User: The target is a bacterial DUF1877 family protein.

Target sequence: MGVILVICDIDCDPENLEPYKTVELGSYEYLNCYFSTISTLLEDGKLGSRFPILLESLDAKTKIEPEAAEELLSELTVITEELKKYPPSSIDCGNIDTEESNWMLEAPFDTSVDNLYDYFLNMEENNLTQTFYELAAEAAEENMSLLYIFE

Starting minibinder: MISEKEMEGFSKKEKQLVRRVNRFLRRSAYLEEMFVYRFEKLEKKAEKAKGNSKKQEKIFKRMAKLVIDFEEKIAKLKEKLLEFLKKFLQ

Here is the predicted structure of the unmutated complex.
Amino acid sequence: MGVILVICDIDCDPENLEPYKTVELGSYEYLNCYFSTISTLLEDGKLGSRFPILLESLDAKTKIEPEAAEELLSELTVITEELKKYPPSSIDCGNIDTEESNWMLEAPFDTSVDNLYDYFLNMEENNLTQTFYELAAEAAEENMSLLYIFE
Amino acid sequence: MISEKEMEGFSKKEKQLVRRVNRFLRRSAYLEEMFVYRFEKLEKKAEKAKGNSKKQEKIFKRMAKLVIDFEEKIAKLKEKLLEFLKKFLQ
Repeated sequence: MGVILVICDIDCDPENLEPYKTVELGSYEYLNCYFSTISTLLEDGKLGSRFPILLESLDAKTKIEPEAAEELLSELTVITEELKKYPPSSIDCGNIDTEESNWMLEAPFDTSVDNLYDYFLNMEENNLTQTFYELAAEAAEENMSLLYIFE
Repeated sequence: MISEKEMEGFSKKEKQLVRRVNRFLRRSAYLEEMFVYRFEKLEKKAEKAKGNSKKQEKIFKRMAKLVIDFEEKIAKLKEKLLEFLKKFLQ
């Protein structure tokens, strides 16, 4: 249904999760579109070659530990600056295997902007890239992990 | 919800208003759907924990936090819509 990004203790149990903070991101397809667009435009289509902490975490379904925060924040800074240079028409969701899902209609794109950084929102209408940055920074400050929950 | 086809003939300003309200309605519906889903899962866990008061208390606290989180996120969406509407009416 949708994906949430969670700040949780390093040893948190996904089956009995007690999140410190949660943010509603969007569908799995929407996030893959975001990652595919970054990889196509900024990594020459080689997923994770420049931004391994961010881009490999969703597919691997692994926690991002606080030790990775400095590198993740650096990745997000670069993504922020470089996505601002592209129009929304540069979006490239790749070859997402959609099974009759109308995820595009539900996707939290901001159709009123002129660049890809501002184009991607989360379901709470906040900037998606900035959301990752702020949660990563907060999780690191609290010595906590980031985790995707799929529902 | 008013579709793009139904907006044919609307002014640029009228289309802007309809699109902004439609966006709010879609996001509110999404947050509510996710909240209901999660709340119902916790209700089932609380029922399974019947007889273990310590475990049930933890689950009820998680349910209360879920309600608070939902209400705060909805309130922020409403604030953003109100800010737009105030500017729109100026």

Advisor: Nothing here has been assayed, so the structures and all effects on binding are a model's predictions.

User: What does E33F+K73L do to the binder in the first trial?

Advisor: It is predicted to weaken binding greatly, leaving no reliable pose. On binder helix 1, Glu33 rests against target Met1. On helix 2, Lys73 hydrogen-bonds to target Thr22 and forms a salt bridge with Glu124. Leucine can do neither, a likely cost, though Phe33 may also contribute.

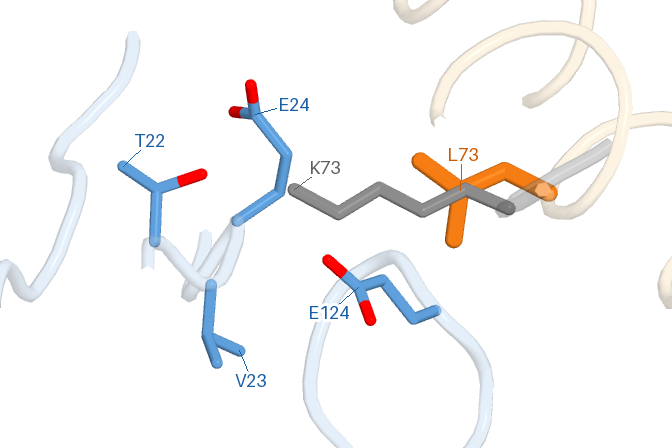
K73L near target Thr22, Val23, Glu24 and Glu124, with the old side chain gray, the new one orange and target residues blue. In every panel, a dashed line is a polar contact in that particular model; the description keeps to bonds found in a majority of the models.

User: What about K80T?

Advisor: The variant badly underperforms the parent in silico. From helix 2, Lys80 hydrogen-bonds to the target's Asn126 and the backbone of Glu124 and Glu125. Threonine is probably too short to reach that loop.

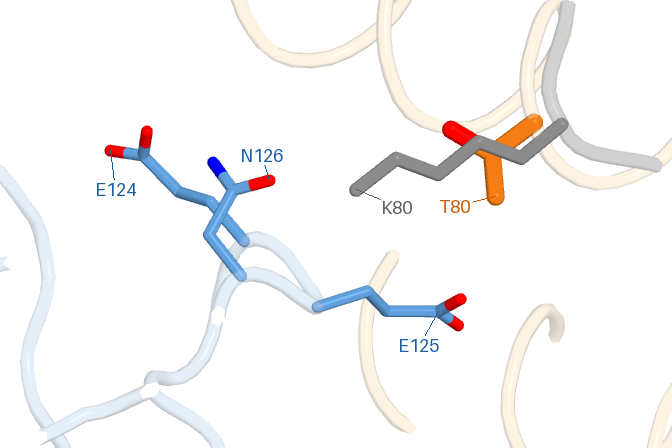
K80T beside target Glu124, Glu125 and Asn126.

User: And Y30E?

Advisor: This mutation is predicted to destabilize the complex severely. Tyr30, on helix 1, lies against target Met123. Glutamate replaces a broad ring with a negative charge, presumably a poor partner for methionine on an already acidic surface.

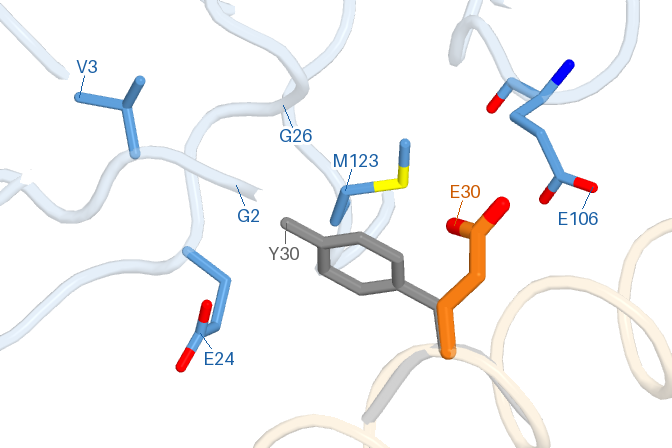
Y30E overlaid on the parent's pose, near target Glu24, Glu106 and Met123.

User: How does K80E fare?

Advisor: Predicted binding weakens sharply. Glutamate cannot donate the hydrogen bonds that Lys80 makes, and the target's Glu124 and Glu125 probably repel it.

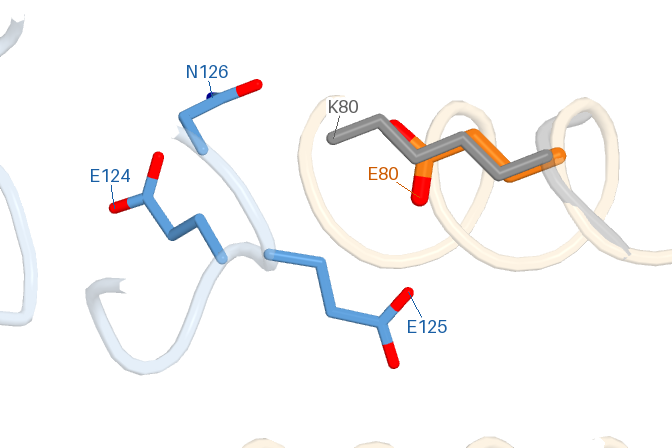
K80E overlaid on the parent's pose, beside target Glu124, Glu125 and Asn126.

User: What happens with E8K+M34Q+I59V?

Advisor: Together they fall far short of the parent in silico. The binder's Glu8, in a loop, and Ile59, on helix 2, make no lasting target contact, whereas Met34 on helix 1 meets target Met1 and Glu151. Polar glutamine may spoil that packing, but indirect effects of the other mutations remain possible.

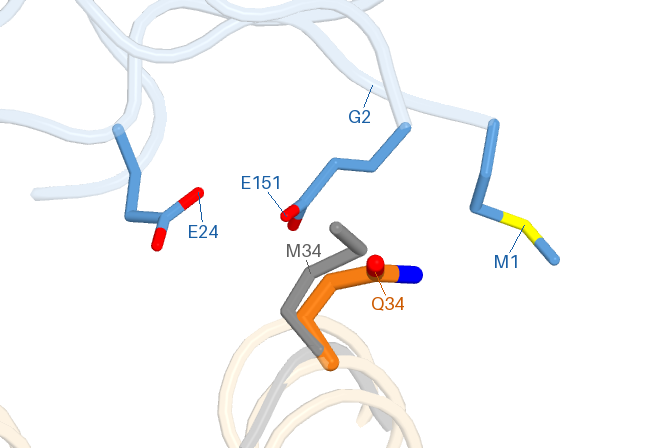
M34Q overlaid on the parent's pose, near target Met1, Glu24 and Glu151.

User: How about Y30I?

Advisor: It is expected to weaken binding heavily, and no dependable pose emerges. Isoleucine is hydrophobic but short and branched, so covering target Met123 seems to take the reach or flat face of the tyrosine ring.

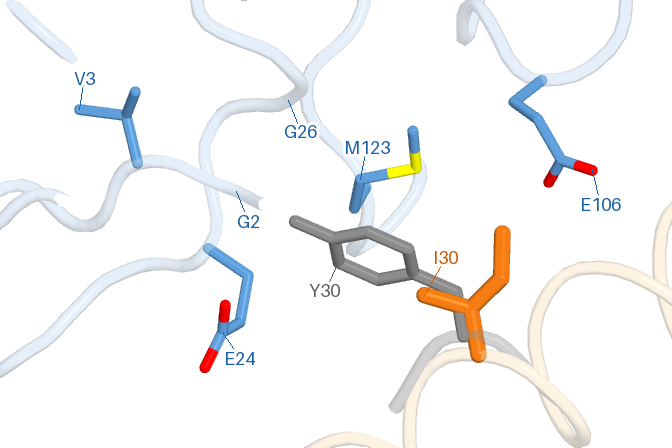
Y30I overlaid on the parent's pose, near target Glu24, Glu106 and Met123.

User: What comes of R26F+R62M?

Advisor: The pair is predicted to strengthen binding and becomes the parent. On helix 1, Arg26 only grazes target Leu105, while Phe26 settles against Leu105, Glu106 and Met123. On helix 2, Arg62 brushes target Asn16 and Leu17, while Met62 packs against Glu18. Both swaps turn glancing contacts into packing, so either could explain the gain.

Nearby, binder Arg23 trades its salt bridge with target Glu125 for a hydrogen bond to the Phe109 backbone, and binder Leu77 loses contact with Glu125.

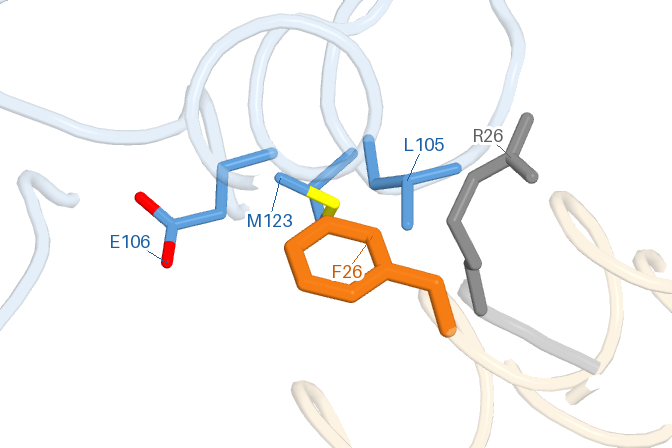
R26F beside target Leu105, Glu106 and Met123.

User: And L31H+K80Q?

Advisor: The model predicts a strongly destabilized complex. Leu31, on helix 1, packs against target Glu24, and the more polar histidine may fit there poorly. Glutamine can donate hydrogen bonds but is shorter than Lys80, so it may miss the target loop around Asn126. Either could be responsible.

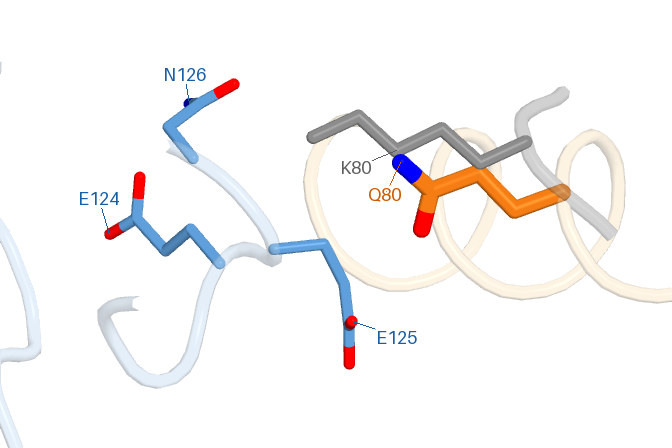
K80Q beside target Glu124, Glu125 and Asn126.

User: What does D69E+L77K do?

Advisor: It underperforms by a wide margin in silico. Both positions lie on helix 2, where Asp69 hardly meets target Thr22 and Leu77 leans on target Glu124. Lysine might seem suited to that acid, but leucine's compact nonpolar shape may matter more, and the longer Glu69 could also interfere.

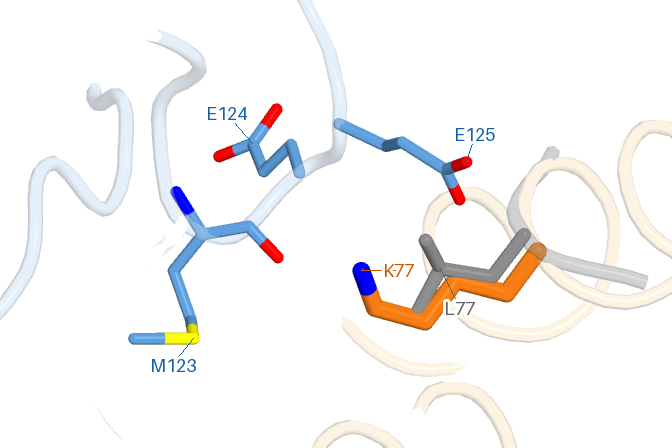
L77K overlaid on the parent's pose, near target Met123, Glu124 and Glu125.

User: What about R27H+E32T+K61R?

Advisor: This set is predicted to stabilize the complex and is carried forward. In the parent, Arg27 on helix 1 packs against target Met123 and Glu125 and forms a salt bridge with the latter. His27 gives up the bridge but keeps the packing, adds Pro108 and hydrogen-bonds to the Met123 backbone.

Binder Arg23 regains its bridge to target Glu125 and releases Phe109, binder Leu77 shifts from target Glu124 to Glu125, and binder Phe26 leaves target Leu105. Binder positions 32 and 61 make no steady target contact before or after, making His27 the likeliest contributor, though it is not tested alone.

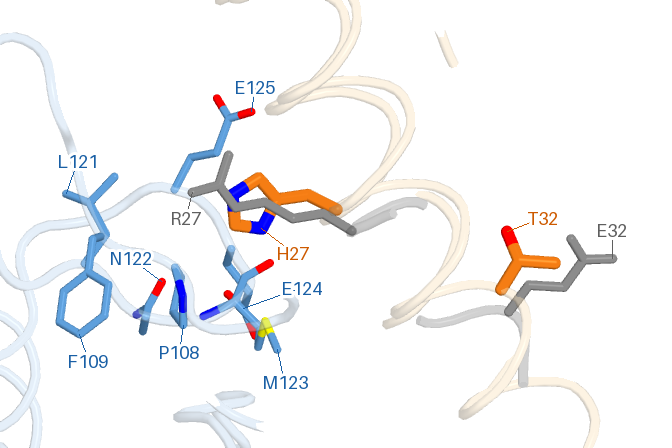
R27H and E32T, with target residues including Pro108, Met123 and Glu125.

User: How does F26N+D69A turn out?

Advisor: It is predicted to weaken binding, so the parent stays. Binder Phe26 covers target Glu106 and Met123. Asn26 still touches Glu106 and hydrogen-bonds to its backbone, but loses Met123. Binder Ala69 gives up a faint contact with target Thr22, while binder Leu77 picks up target Glu124. The new hydrogen bond may not repay the lost ring packing, although Ala69 could share the cost.

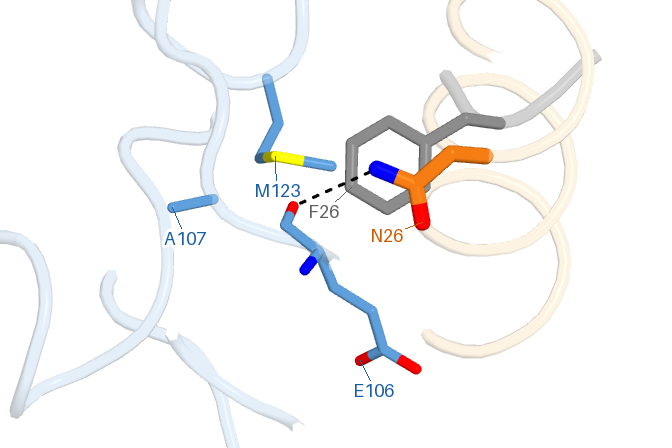
F26N beside target Glu106, Ala107 and Met123.

User: And K80Y?

Advisor: The variant outperforms the parent in silico and replaces it. Binder Lys80 hydrogen-bonds to target Asn126 and the Glu125 backbone. Tyr80 keeps a hydrogen bond to Asn126 and packs against both residues, though binder His27 slips off target Pro108. Positive charge is thus dispensable here, and a long side chain offering both packing and a hydrogen bond appears to suit the loop.

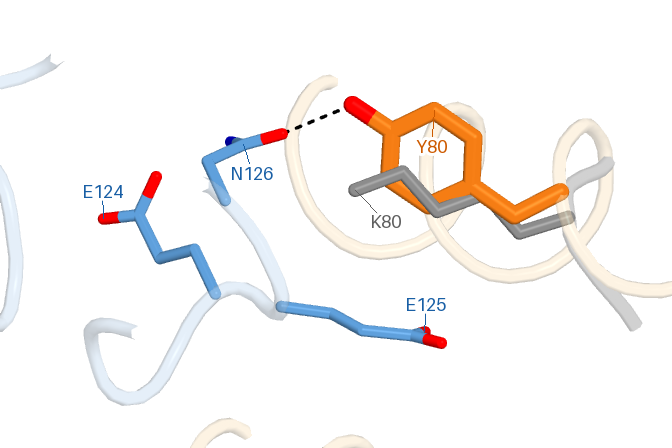
K80Y beside target Glu124, Glu125 and Asn126.

User: What happens with R23M+F26L+E33M?

Advisor: Binding is predicted to weaken drastically. On helix 1, Arg23 forms salt bridges with target Asp110 and Glu125, which methionine cannot do. Leucine offers less surface than Phe26, which now spans target Glu106, Pro108 and Met123. Binder Glu33 has no steady contact in this parent, so the first two mutations are the stronger suspects.

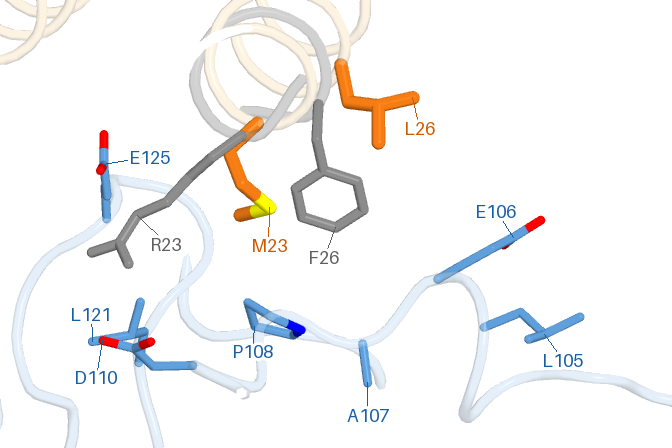
R23M and F26L overlaid on the parent's pose, near target Glu106, Pro108, Asp110 and Glu125.

User: How about F26Y+Y80E?

Advisor: The combination is predicted to destabilize the complex greatly. Glu80 removes the ring lying on target Glu125 and Asn126 and brings acid near acid, echoing K80E. That could suffice, so the effect of adding a hydroxyl to binder Phe26 remains unclear.

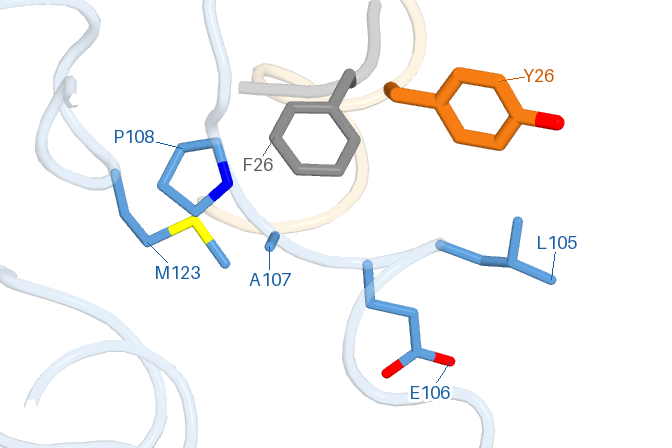
F26Y overlaid on the parent's pose, near target Glu106, Pro108 and Met123.

User: What does D69H+L77Y give?

Advisor: It heavily underperforms in silico. Binder Leu77 fits against target Glu125, where tyrosine may be too bulky, and histidine in place of binder Asp69 could crowd target Thr22. With no trustworthy pose, the cause stays uncertain.

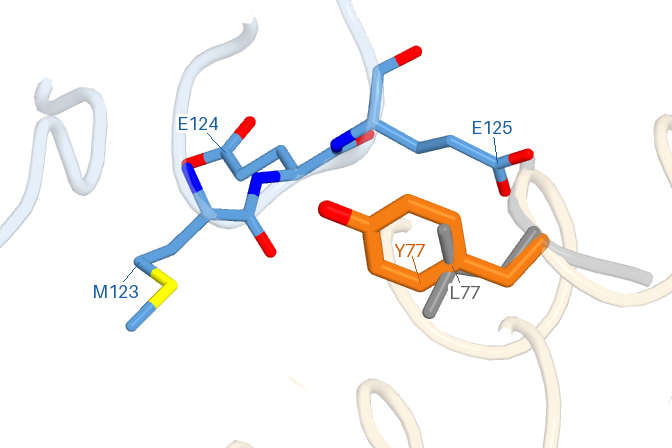
L77Y overlaid on the parent's pose, near target Met123, Glu124 and Glu125.

User: And R23T+H27N+L31I?

Advisor: These helix 1 mutations are expected to weaken binding severely. Thr23 cannot form arginine's bridges to target Asp110 and Glu125. Asn27 lacks the ring with which His27 packs on target Met123 and Glu125 while hydrogen-bonding to their backbone. Ile31 reshapes the side chain facing target Glu24. Their separate costs are unresolved.

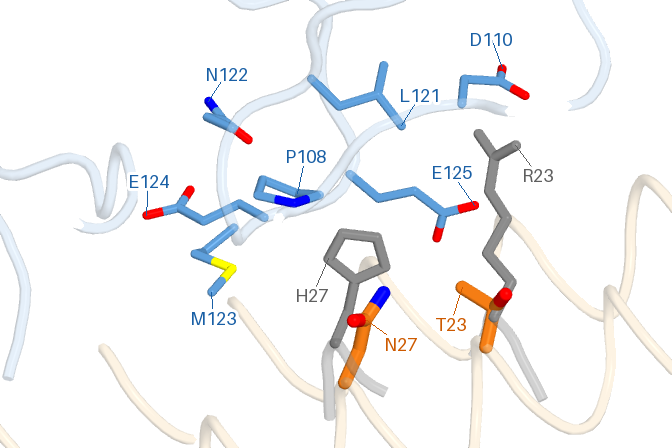
H27N and R23T overlaid on the parent's pose, near target Asp110, Met123 and Glu125.

User: Which design is best overall?

Advisor: The one carrying R26F+R27H+E32T+K61R+R62M+K80Y, which far outperforms the start in silico and has a confidently modelled interface.

Final sequence: MISEKEMEGFSKKEKQLVRRVNRFLFHSAYLTEMFVYRFEKLEKKAEKAKGNSKKQEKIFRMMAKLVIDFEEKIAKLKEYLLEFLKKFLQ

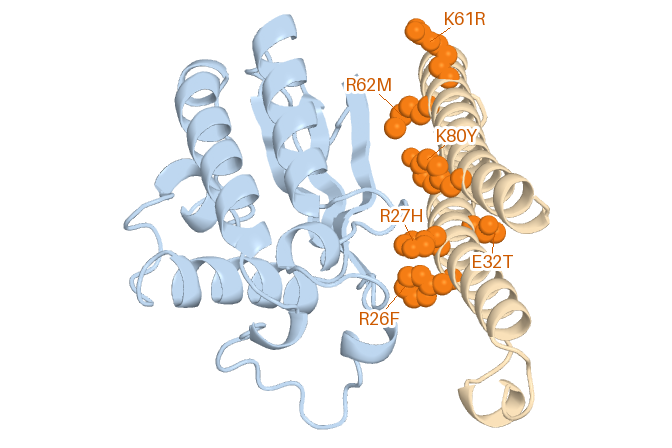
The final complex, with the target pale blue, the binder pale orange and side chains that differ from the start as orange spheres.

User: What does this target want from a binder?

Advisor: The predictions favor rings around the target loop from Met123 to Asn126. The binder's Phe26, His27 and Tyr30 surround Met123, while its Tyr80 lies on Glu125 and Asn126, with His27 and Tyr80 also supplying hydrogen bonds.

They also favor keeping basic side chains opposite the target's acids: binder Arg20 and Arg23 at Glu125, Arg23 also at Asp110, Arg38 at Glu24 and Glu151, and Lys73 at Glu124. The binder's Leu31, Met34 and Leu77 add nonpolar packing on target Glu24, Met1 and Glu125, respectively. Support for most of these comes from contacts or combined mutations.

The clearest choices to avoid are glutamate or isoleucine at binder position 30, and glutamate or threonine at 80. More tentatively, the predictions disfavor losing the ring at 26 or the charge at 23 or 73.